# Mutations in a minibinder against a bacterial tetratricopeptide repeat protein

The target is a bacterial tetratricopeptide repeat group 5 domain-containing protein, possibly a single domain of it. The binding site is a mostly helical surface where leucines lie among charged side chains, next to a short loop.

Target sequence: MNNIVEQAITLYRDGQSNEAVGLLSGYLTDPEWGSLAHFHTAFAYDRQGDEKKAIPHYRQALLGSLNRKDRFDALLGLGSSLRCLGEYVAATETFELLLSEYPDSQSAQPFYAMCLYNTGRGKEACQLLMKLLLATTDNQEIKAYQAALALYAEDLDQTWID

Starting minibinder, 71 residues: SNTKTLLIEAEGLEVYEVTNADGNIFYAVVIEEDGIKLAYLAMKKDDGTFTFYDGDKKYTVDKDGKLTKVN

Co-folded model of the target and the binder:
Amino acid sequence: MNNIVEQAITLYRDGQSNEAVGLLSGYLTDPEWGSLAHFHTAFAYDRQGDEKKAIPHYRQALLGSLNRKDRFDALLGLGSSLRCLGEYVAATETFELLLSEYPDSQSAQPFYAMCLYNTGRGKEACQLLMKLLLATTDNQEIKAYQAALALYAEDLDQTWID
Amino acid sequence: SNTKTLLIEAEGLEVYEVTNADGNIFYAVVIEEDGIKLAYLAMKKDDGTFTFYDGDKKYTVDKDGKLTKVN
């Protein structure tokens, strides 16, 4: 199986996603390898921009036992594919599951913030991105405003007018 | 390996809480029709219902195991 997976990865990285899908197709129902075959099939479709075909394969992969890195990538890929198709509620739920399982992830937070915006929760999106910026920036000009920006991020609607 | 706990059992439908090797929890809805079982990744809602997708079709399962197509 690992040799088949390596071949599939090479194929879809080289733009031969249909060939990768064909190679993996014989393993999709395998009780041991099915989840991994679905995961890489989803990645192959995702890489050629076919989010609609990728989504069901991501969902099948997530029902099985993926290692920790592959599960993260499957949740991220699923959420991103759903968002690209305008399935904003489903995408938001997917990123919320991802962040519940990977609470220290910073790389998933921008994707989640976009879903928050798409579902009418733009205040929460802005708060998340401001906190993420302050937690990750090494730009000294931004960091000089950290106390003020952190204060304002706690309540973006706060005014001092009456 | 994953472990499963049955949460809801109805005719032709089961909902499981799945715990993976890392201790994380997710949900699966299993539908049986004509002796064939199909599993779907499900999301638990705050009201205790579950949602899942079959293609682009969305379904809900209530706390009694009643399946409803949303769209």

All structures and effects described here are computational predictions, unconfirmed by experiment.

The starting binder meets the target mainly through its strands. Binder N24 rests against target E101, F26 against target R71, L41 against target L62 and L63, M43 against target E93 and L97, and Y53 against target R59 and A90. The backbone of binder A39 hydrogen-bonds to target Q60, while binder D22 and K45 form salt bridges with target R68 and E93, respectively.

All mutations are in the binder. Each variant is built from and compared with the working design, the best design up to that point.

## 1. D22E

The D22E variant is predicted to bind worse than the starting design. In this binder loop, glutamate keeps the salt bridge with target R68 and adds packing against it, while binder N2 gains a hydrogen bond to target S65. These added contacts do not explain the decline, and D22 stays.

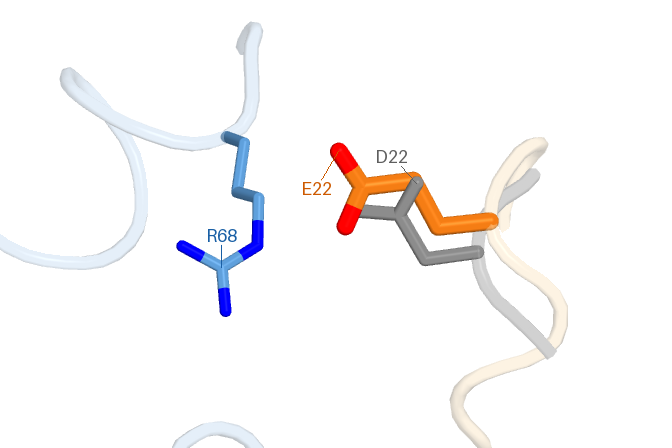
D22E is shown beside target R68, with the old side chain in gray, the new one in orange and the target in blue. In every panel, a dashed line is a polar contact in that particular model; only those that persist from model to model count as bonds in the text.

## 2. I25W

I25W is predicted to diminish binding sharply and is dropped. The isoleucine, on strand 3, only grazes target L97 and E101, yet with tryptophan the binder cannot be placed reliably on the target. The bulky ring may disturb the strand that presents binder N24 and F26.

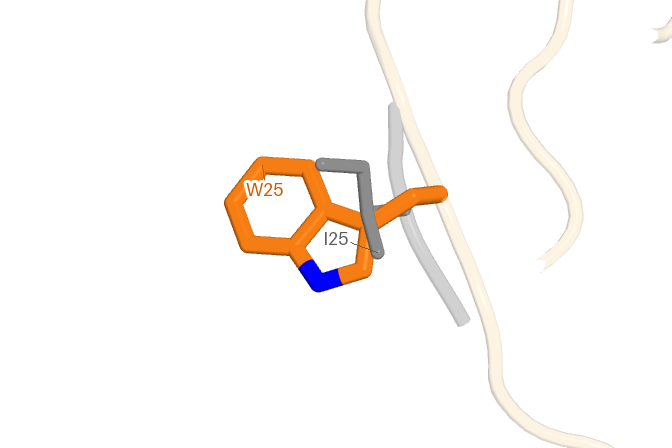
I25W is laid onto the earlier design's pose, with no target residue close enough to draw.

## 3. F26L

With F26L, the design is expected to be a much weaker binder. The strand 3 phenylalanine lies against target R71, whereas leucine leaves the binding mode uncertain. A flat aromatic ring can lie along an arginine side chain, a fit that branched leucine probably cannot reproduce. F26 is retained.

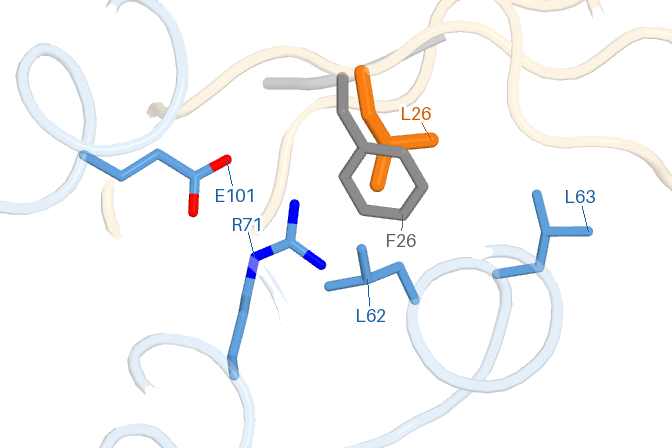
F26L is shown with target L62, L63, R71 and E101.

## 4. F26M

F26M is predicted to bind far worse and is set aside. Methionine is flexible and hydrophobic, but no dependable complex emerges when it replaces the ring beside target R71. Together with F26L, this suggests that the position needs phenylalanine's shape or aromatic character as well as hydrophobicity.

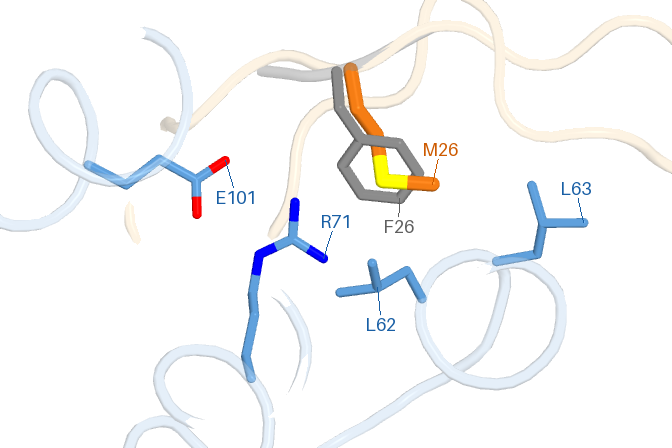
F26M appears among target L62, L63, R71 and E101.

## 5. G55D

G55D is predicted to leave binding about the same. Both glycine and aspartate make only marginal contact with target R59 from this binder loop. The new negative charge forms no salt bridge despite the nearby arginine, and the working design keeps glycine.

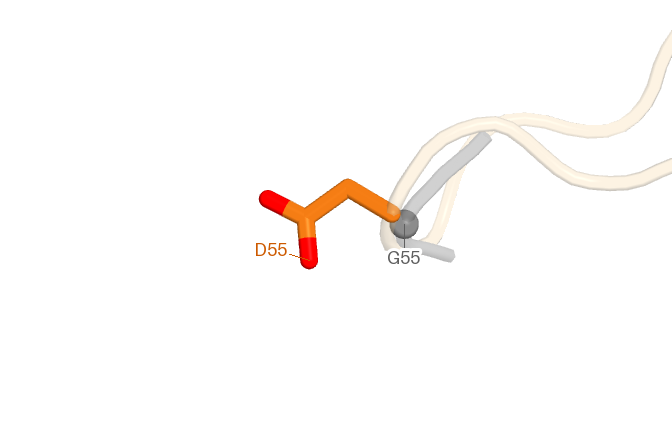
G55D is shown with no target residue near enough to draw.

## 6. N2Y, K45H and Y53I

Together, N2Y, K45H and Y53I are predicted to diminish binding greatly, and none is kept. Beforehand, binder N2 brushes target L63, G64 and S65, K45 on strand 5 pairs with target E93, and Y53 on strand 6 rests on target R59 and A90. The variant has no reliable placement. Losing the lysine's charge or the ring at position 53 could be responsible, as could added bulk at position 2.

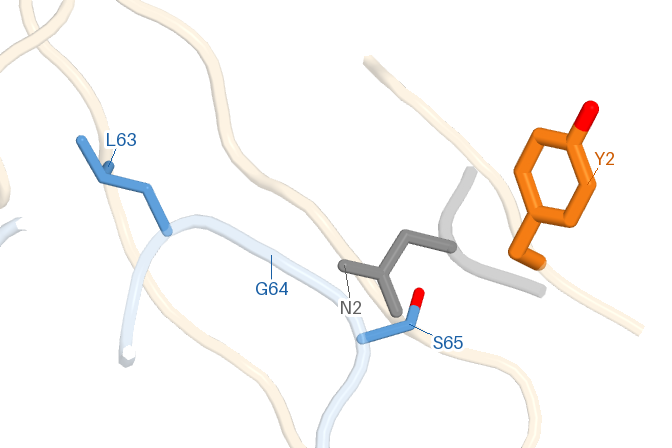
N2Y is laid onto the earlier design's pose beside target L63, G64 and S65.

## 7. M43F

M43F is predicted to boost binding, and this variant becomes the working design. On strand 5, phenylalanine sits against target E93 and L97, as methionine does. Elsewhere, binder Y53 gains a hydrogen bond to target E93, and the backbone of binder G55 gains one to target R59. The rigid ring may fit the leucine and the glutamate's nonpolar stem more closely, settling neighboring parts of the binder onto the target.

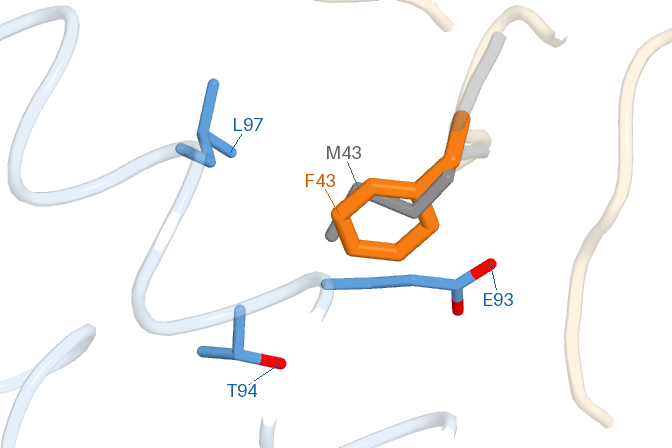
M43F is shown with target E93, T94 and L97.

## 8. N2V

The N2V variant is expected to be a much weaker binder than the new working design. There, N2 in the binder's N-terminal loop hydrogen-bonds to the backbone of target G64. Valine's side chain cannot make this bond and merely skims target S65. The lost polar contact is a likely cause, and asparagine stays.

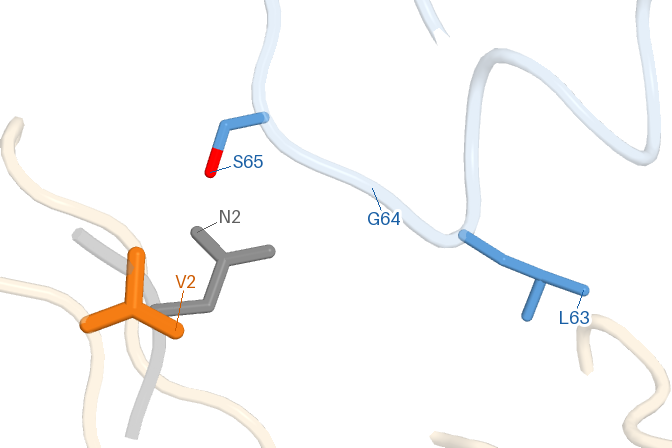
N2V appears beside target L63, G64 and S65.

## 9. T3I

T3I is predicted to bind about as well as the working design and is not adopted. Neither residue at this strand 1 position holds a consistent contact with the target, which may explain why the added hydrophobicity makes little difference.

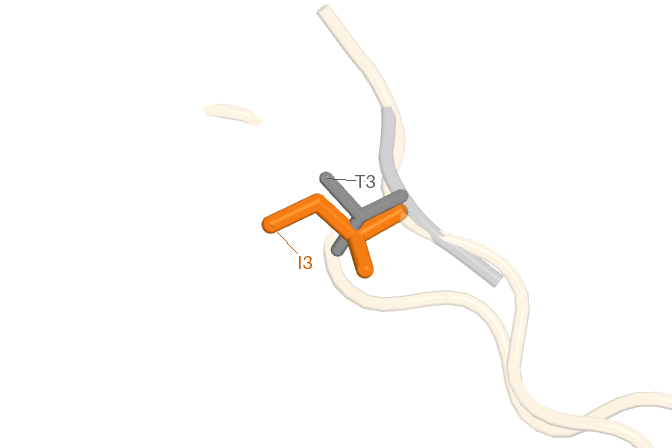
T3I is shown with no target residue within drawing range.

## 10. G55D

G55D, now made alongside the retained F43, leaves predicted binding essentially unchanged. The glycine's backbone hydrogen bond to target R59 gives way to a glancing contact from aspartate. That bond therefore seems to contribute little, or its loss is offset. G55 remains.

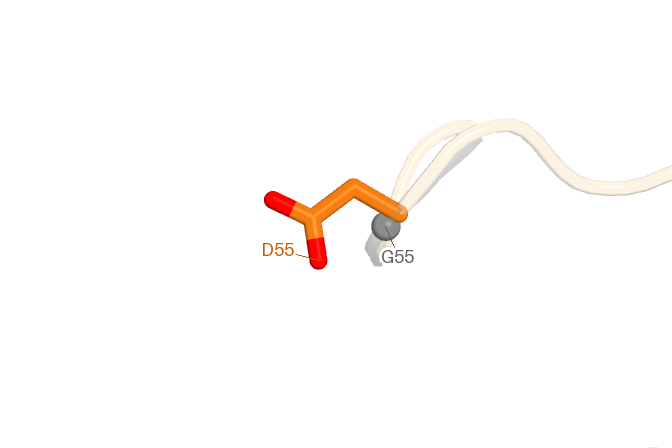
G55D appears without target residues, since none is close enough to draw.

## 11. K4Y, L13I and A39T

The combination of K4Y, L13I and A39T is expected to make a stronger binder, and all three enter the working design. On strand 4, T39 keeps the backbone hydrogen bond to target Q60 and adds packing against target L63. On strand 1, Y4 lightly touches the same leucine, where lysine has no lasting contact. Position 13, on strand 2, has no stable target contact before or after.

Binder N2 now hydrogen-bonds to the backbone of target L63, and binder L41 regains the packing against L63 seen at the start. A closer fit around this leucine plausibly explains the gain, but no single mutation can be credited.

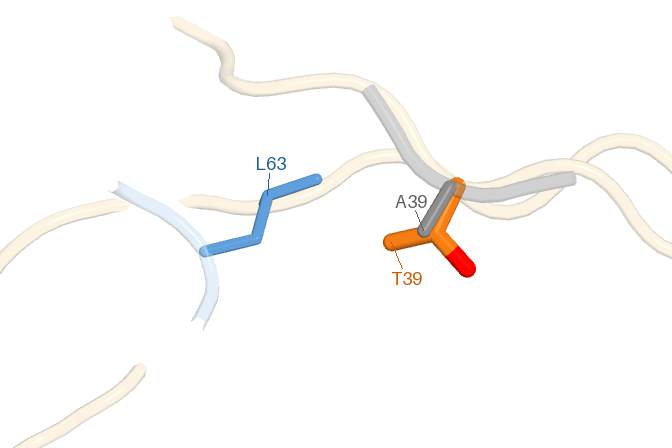
A39T is shown next to target L63.

## 12. N2F, N24E and Y40R

The variant carrying N2F, N24E and Y40R is predicted to bind far worse and is discarded. Its position on the target is unresolved. Phenylalanine cannot supply the N2 side chain's hydrogen bond to target L63, and glutamate at position 24 on strand 3 may repel target E101, against which asparagine rests. Arginine also puts a charge where Y40, on strand 4, grazes target L63. Any of these could contribute.

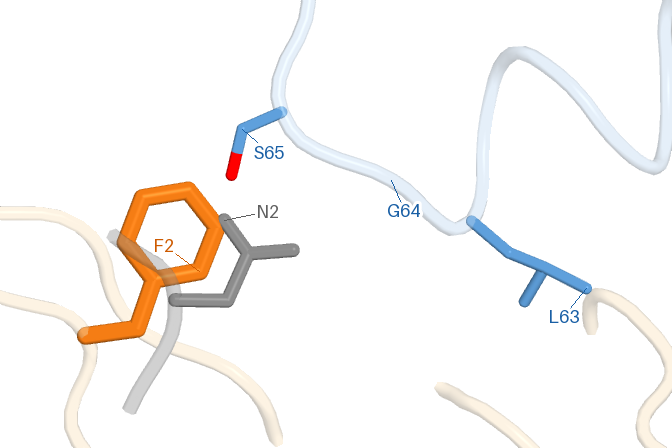
N2F is overlaid on the earlier design's pose with target L63, G64 and S65.

## 13. Y4V, T39F and F43T

Y4V, T39F and F43T are jointly predicted to diminish binding severely, so the working design stands. No trustworthy complex is modelled. Threonine at position 43 may be too small to cover target E93 and L97, while phenylalanine at 39 may crowd target L63 and valine at 4 may no longer reach it. Their effects cannot be separated.

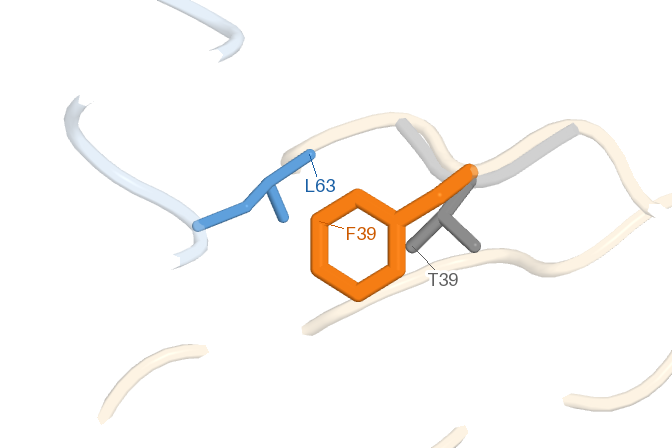
T39F is laid onto the earlier design's pose next to target L63.

## 14. F26M, K45M and Y53T

With F26M, K45M and Y53T, the design is expected to be a far weaker binder and is not kept. It lacks a well-defined binding mode. The mutations remove the ring beside target R71, the charge paired with target E93, and the tyrosine spanning target R59, A90 and E93. F26M alone is strongly unfavorable in variant 4, so this result says little about the other two.

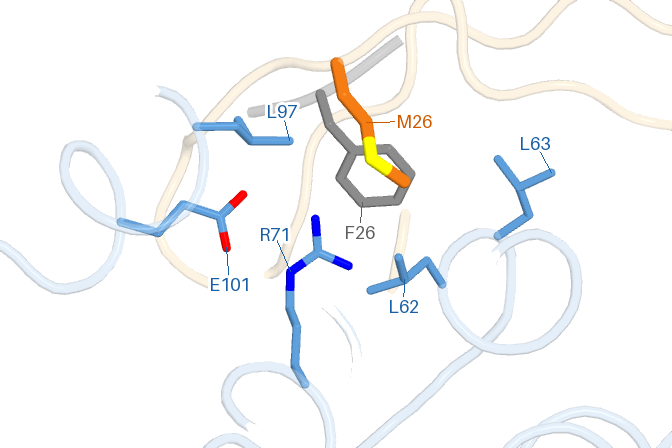
F26M is shown with target L62, L63, R71, L97 and E101.

## 15. A28I, L41R and Y53F

Combining A28I, L41R and Y53F gives a variant predicted to bind much worse, and it is dropped. Its placement is unreliable. Arginine brings a charge to strand 4 where L41 meets target L62 and L63, probably a poor match for that nonpolar patch. However, Y53F also removes the hydroxyl that can bond to target E93, and A28I enlarges a strand 3 residue skimming target L63, so the cause remains open.

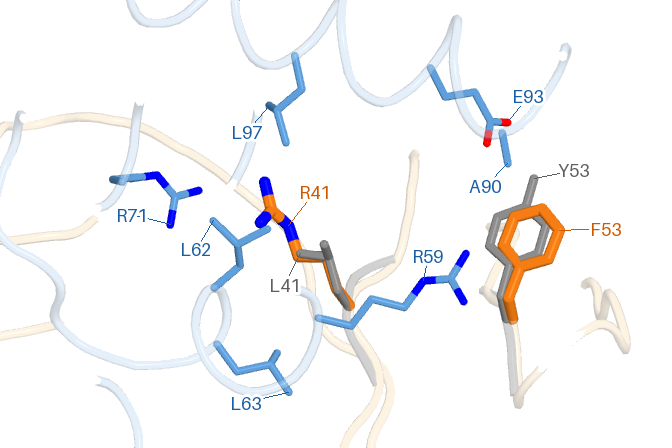
L41R and Y53F are laid onto the earlier design's pose with target R59, L62, L63, R71, A90, E93 and L97.

## 16. D22A, Y40F and Y53Q

D22A, Y40F and Y53Q together are predicted to diminish binding greatly and are not carried forward. The variant yields no convincing complex. In the working design, binder D22 now only brushes target R68, and Y40 only brushes target L63. Y53 is more closely engaged, with target R59, A90 and E93, making its replacement the likeliest cause, though it is not tested alone.

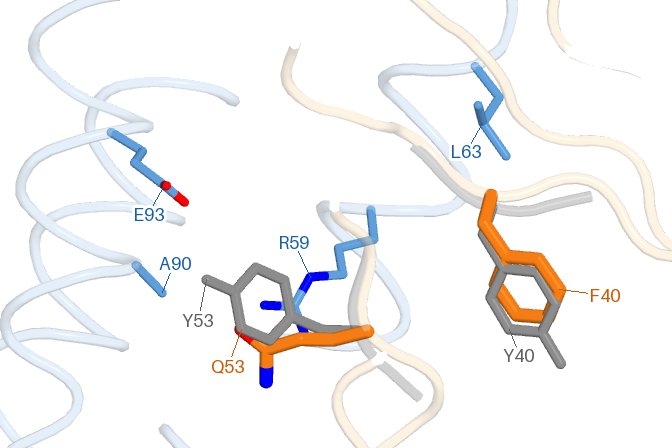
Y53Q and Y40F appear with target R59, L63, A90 and E93.

## 17. F43Q

The F43Q variant is predicted to bind far worse, and phenylalanine stays. Once glutamine replaces the ring against target E93 and L97, the binder has no dependable position. Glutamine is close to methionine in length but polar, so the three side chains compared directly here point to a preference for a large nonpolar group.

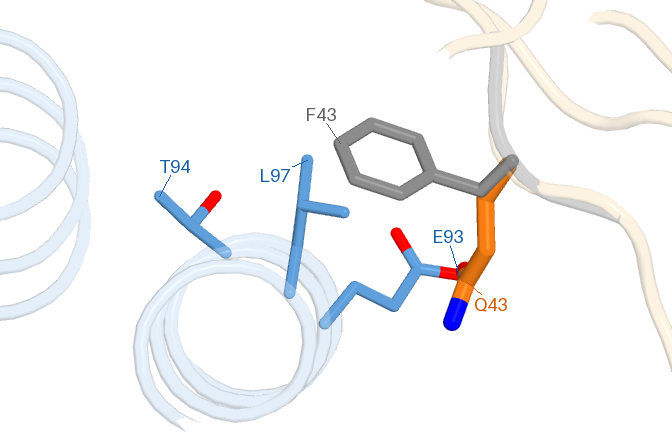
F43Q is overlaid on the earlier design's pose with target E93, T94 and L97.

## 18. N2R, F26I and T39E

The variant with N2R, F26I and T39E is expected to be a much weaker binder and is set aside. Its bound arrangement is uncertain. Long, charged side chains replace the small polar ones that contact target L63, and the ring beside target R71 is lost. The earlier mutations at position 26 suggest that F26I could suffice, but the others may contribute.

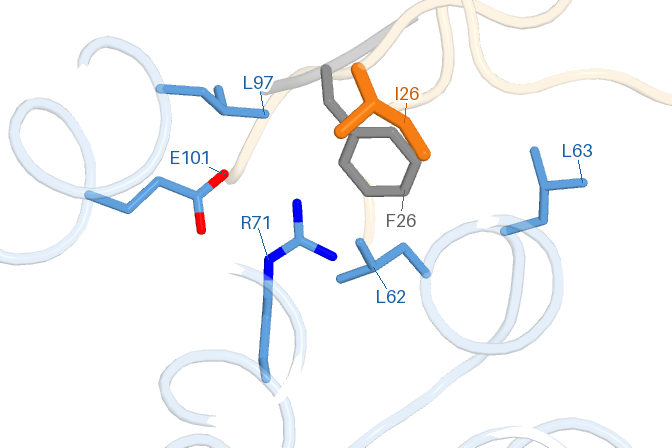
F26I is shown among target L62, L63, R71, L97 and E101.

## The final design and what the target favors

The best design overall is variant 11, which carries K4Y, L13I, A39T and M43F. It is predicted to bind far better than the starting design, and its interface is modelled with confidence.

Final sequence: SNTYTLLIEAEGIEVYEVTNADGNIFYAVVIEEDGIKLTYLAFKKDDGTFTFYDGDKKYTVDKDGKLTKVN

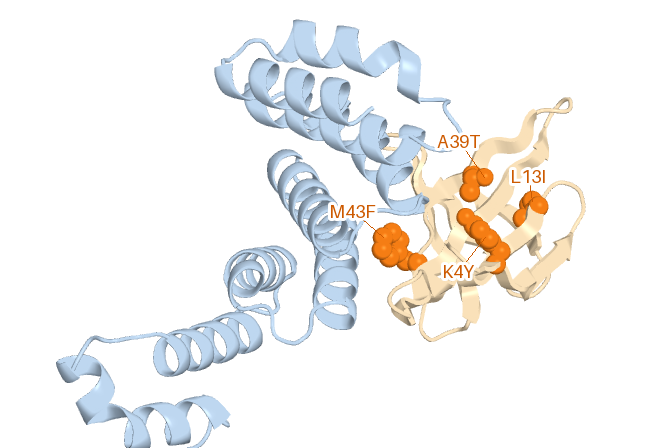
The final complex shows the target in pale blue and the binder in pale orange, with side chains that differ from the start as orange spheres.

The predictions favor binder strands that present aromatic and nonpolar side chains to the target's helices. Single mutations give the clearest support to phenylalanine at position 26, against target R71, and at position 43, against target E93 and L97. They also favor asparagine at position 2, which hydrogen-bonds to the target backbone at L63 or G64.

Support for the rest comes from contacts and combined mutations, and is less certain. It favors leucine at 41 against target L62 and L63, compact threonine at 39 beside target Q60 and L63, and neutral asparagine at 24 beside target E101. Lysine at 45 supplies a positive partner for target E93, while tyrosine at 53 offers a ring to target R59 and A90 and a hydroxyl to E93.

The predictions disfavor aliphatic replacements at 26, polar side chains at 43, valine at 2, tryptophan at 25 and, less severely, glutamate at 22. New charges around target L63 also appear best avoided, although they are tested only in combination with other mutations.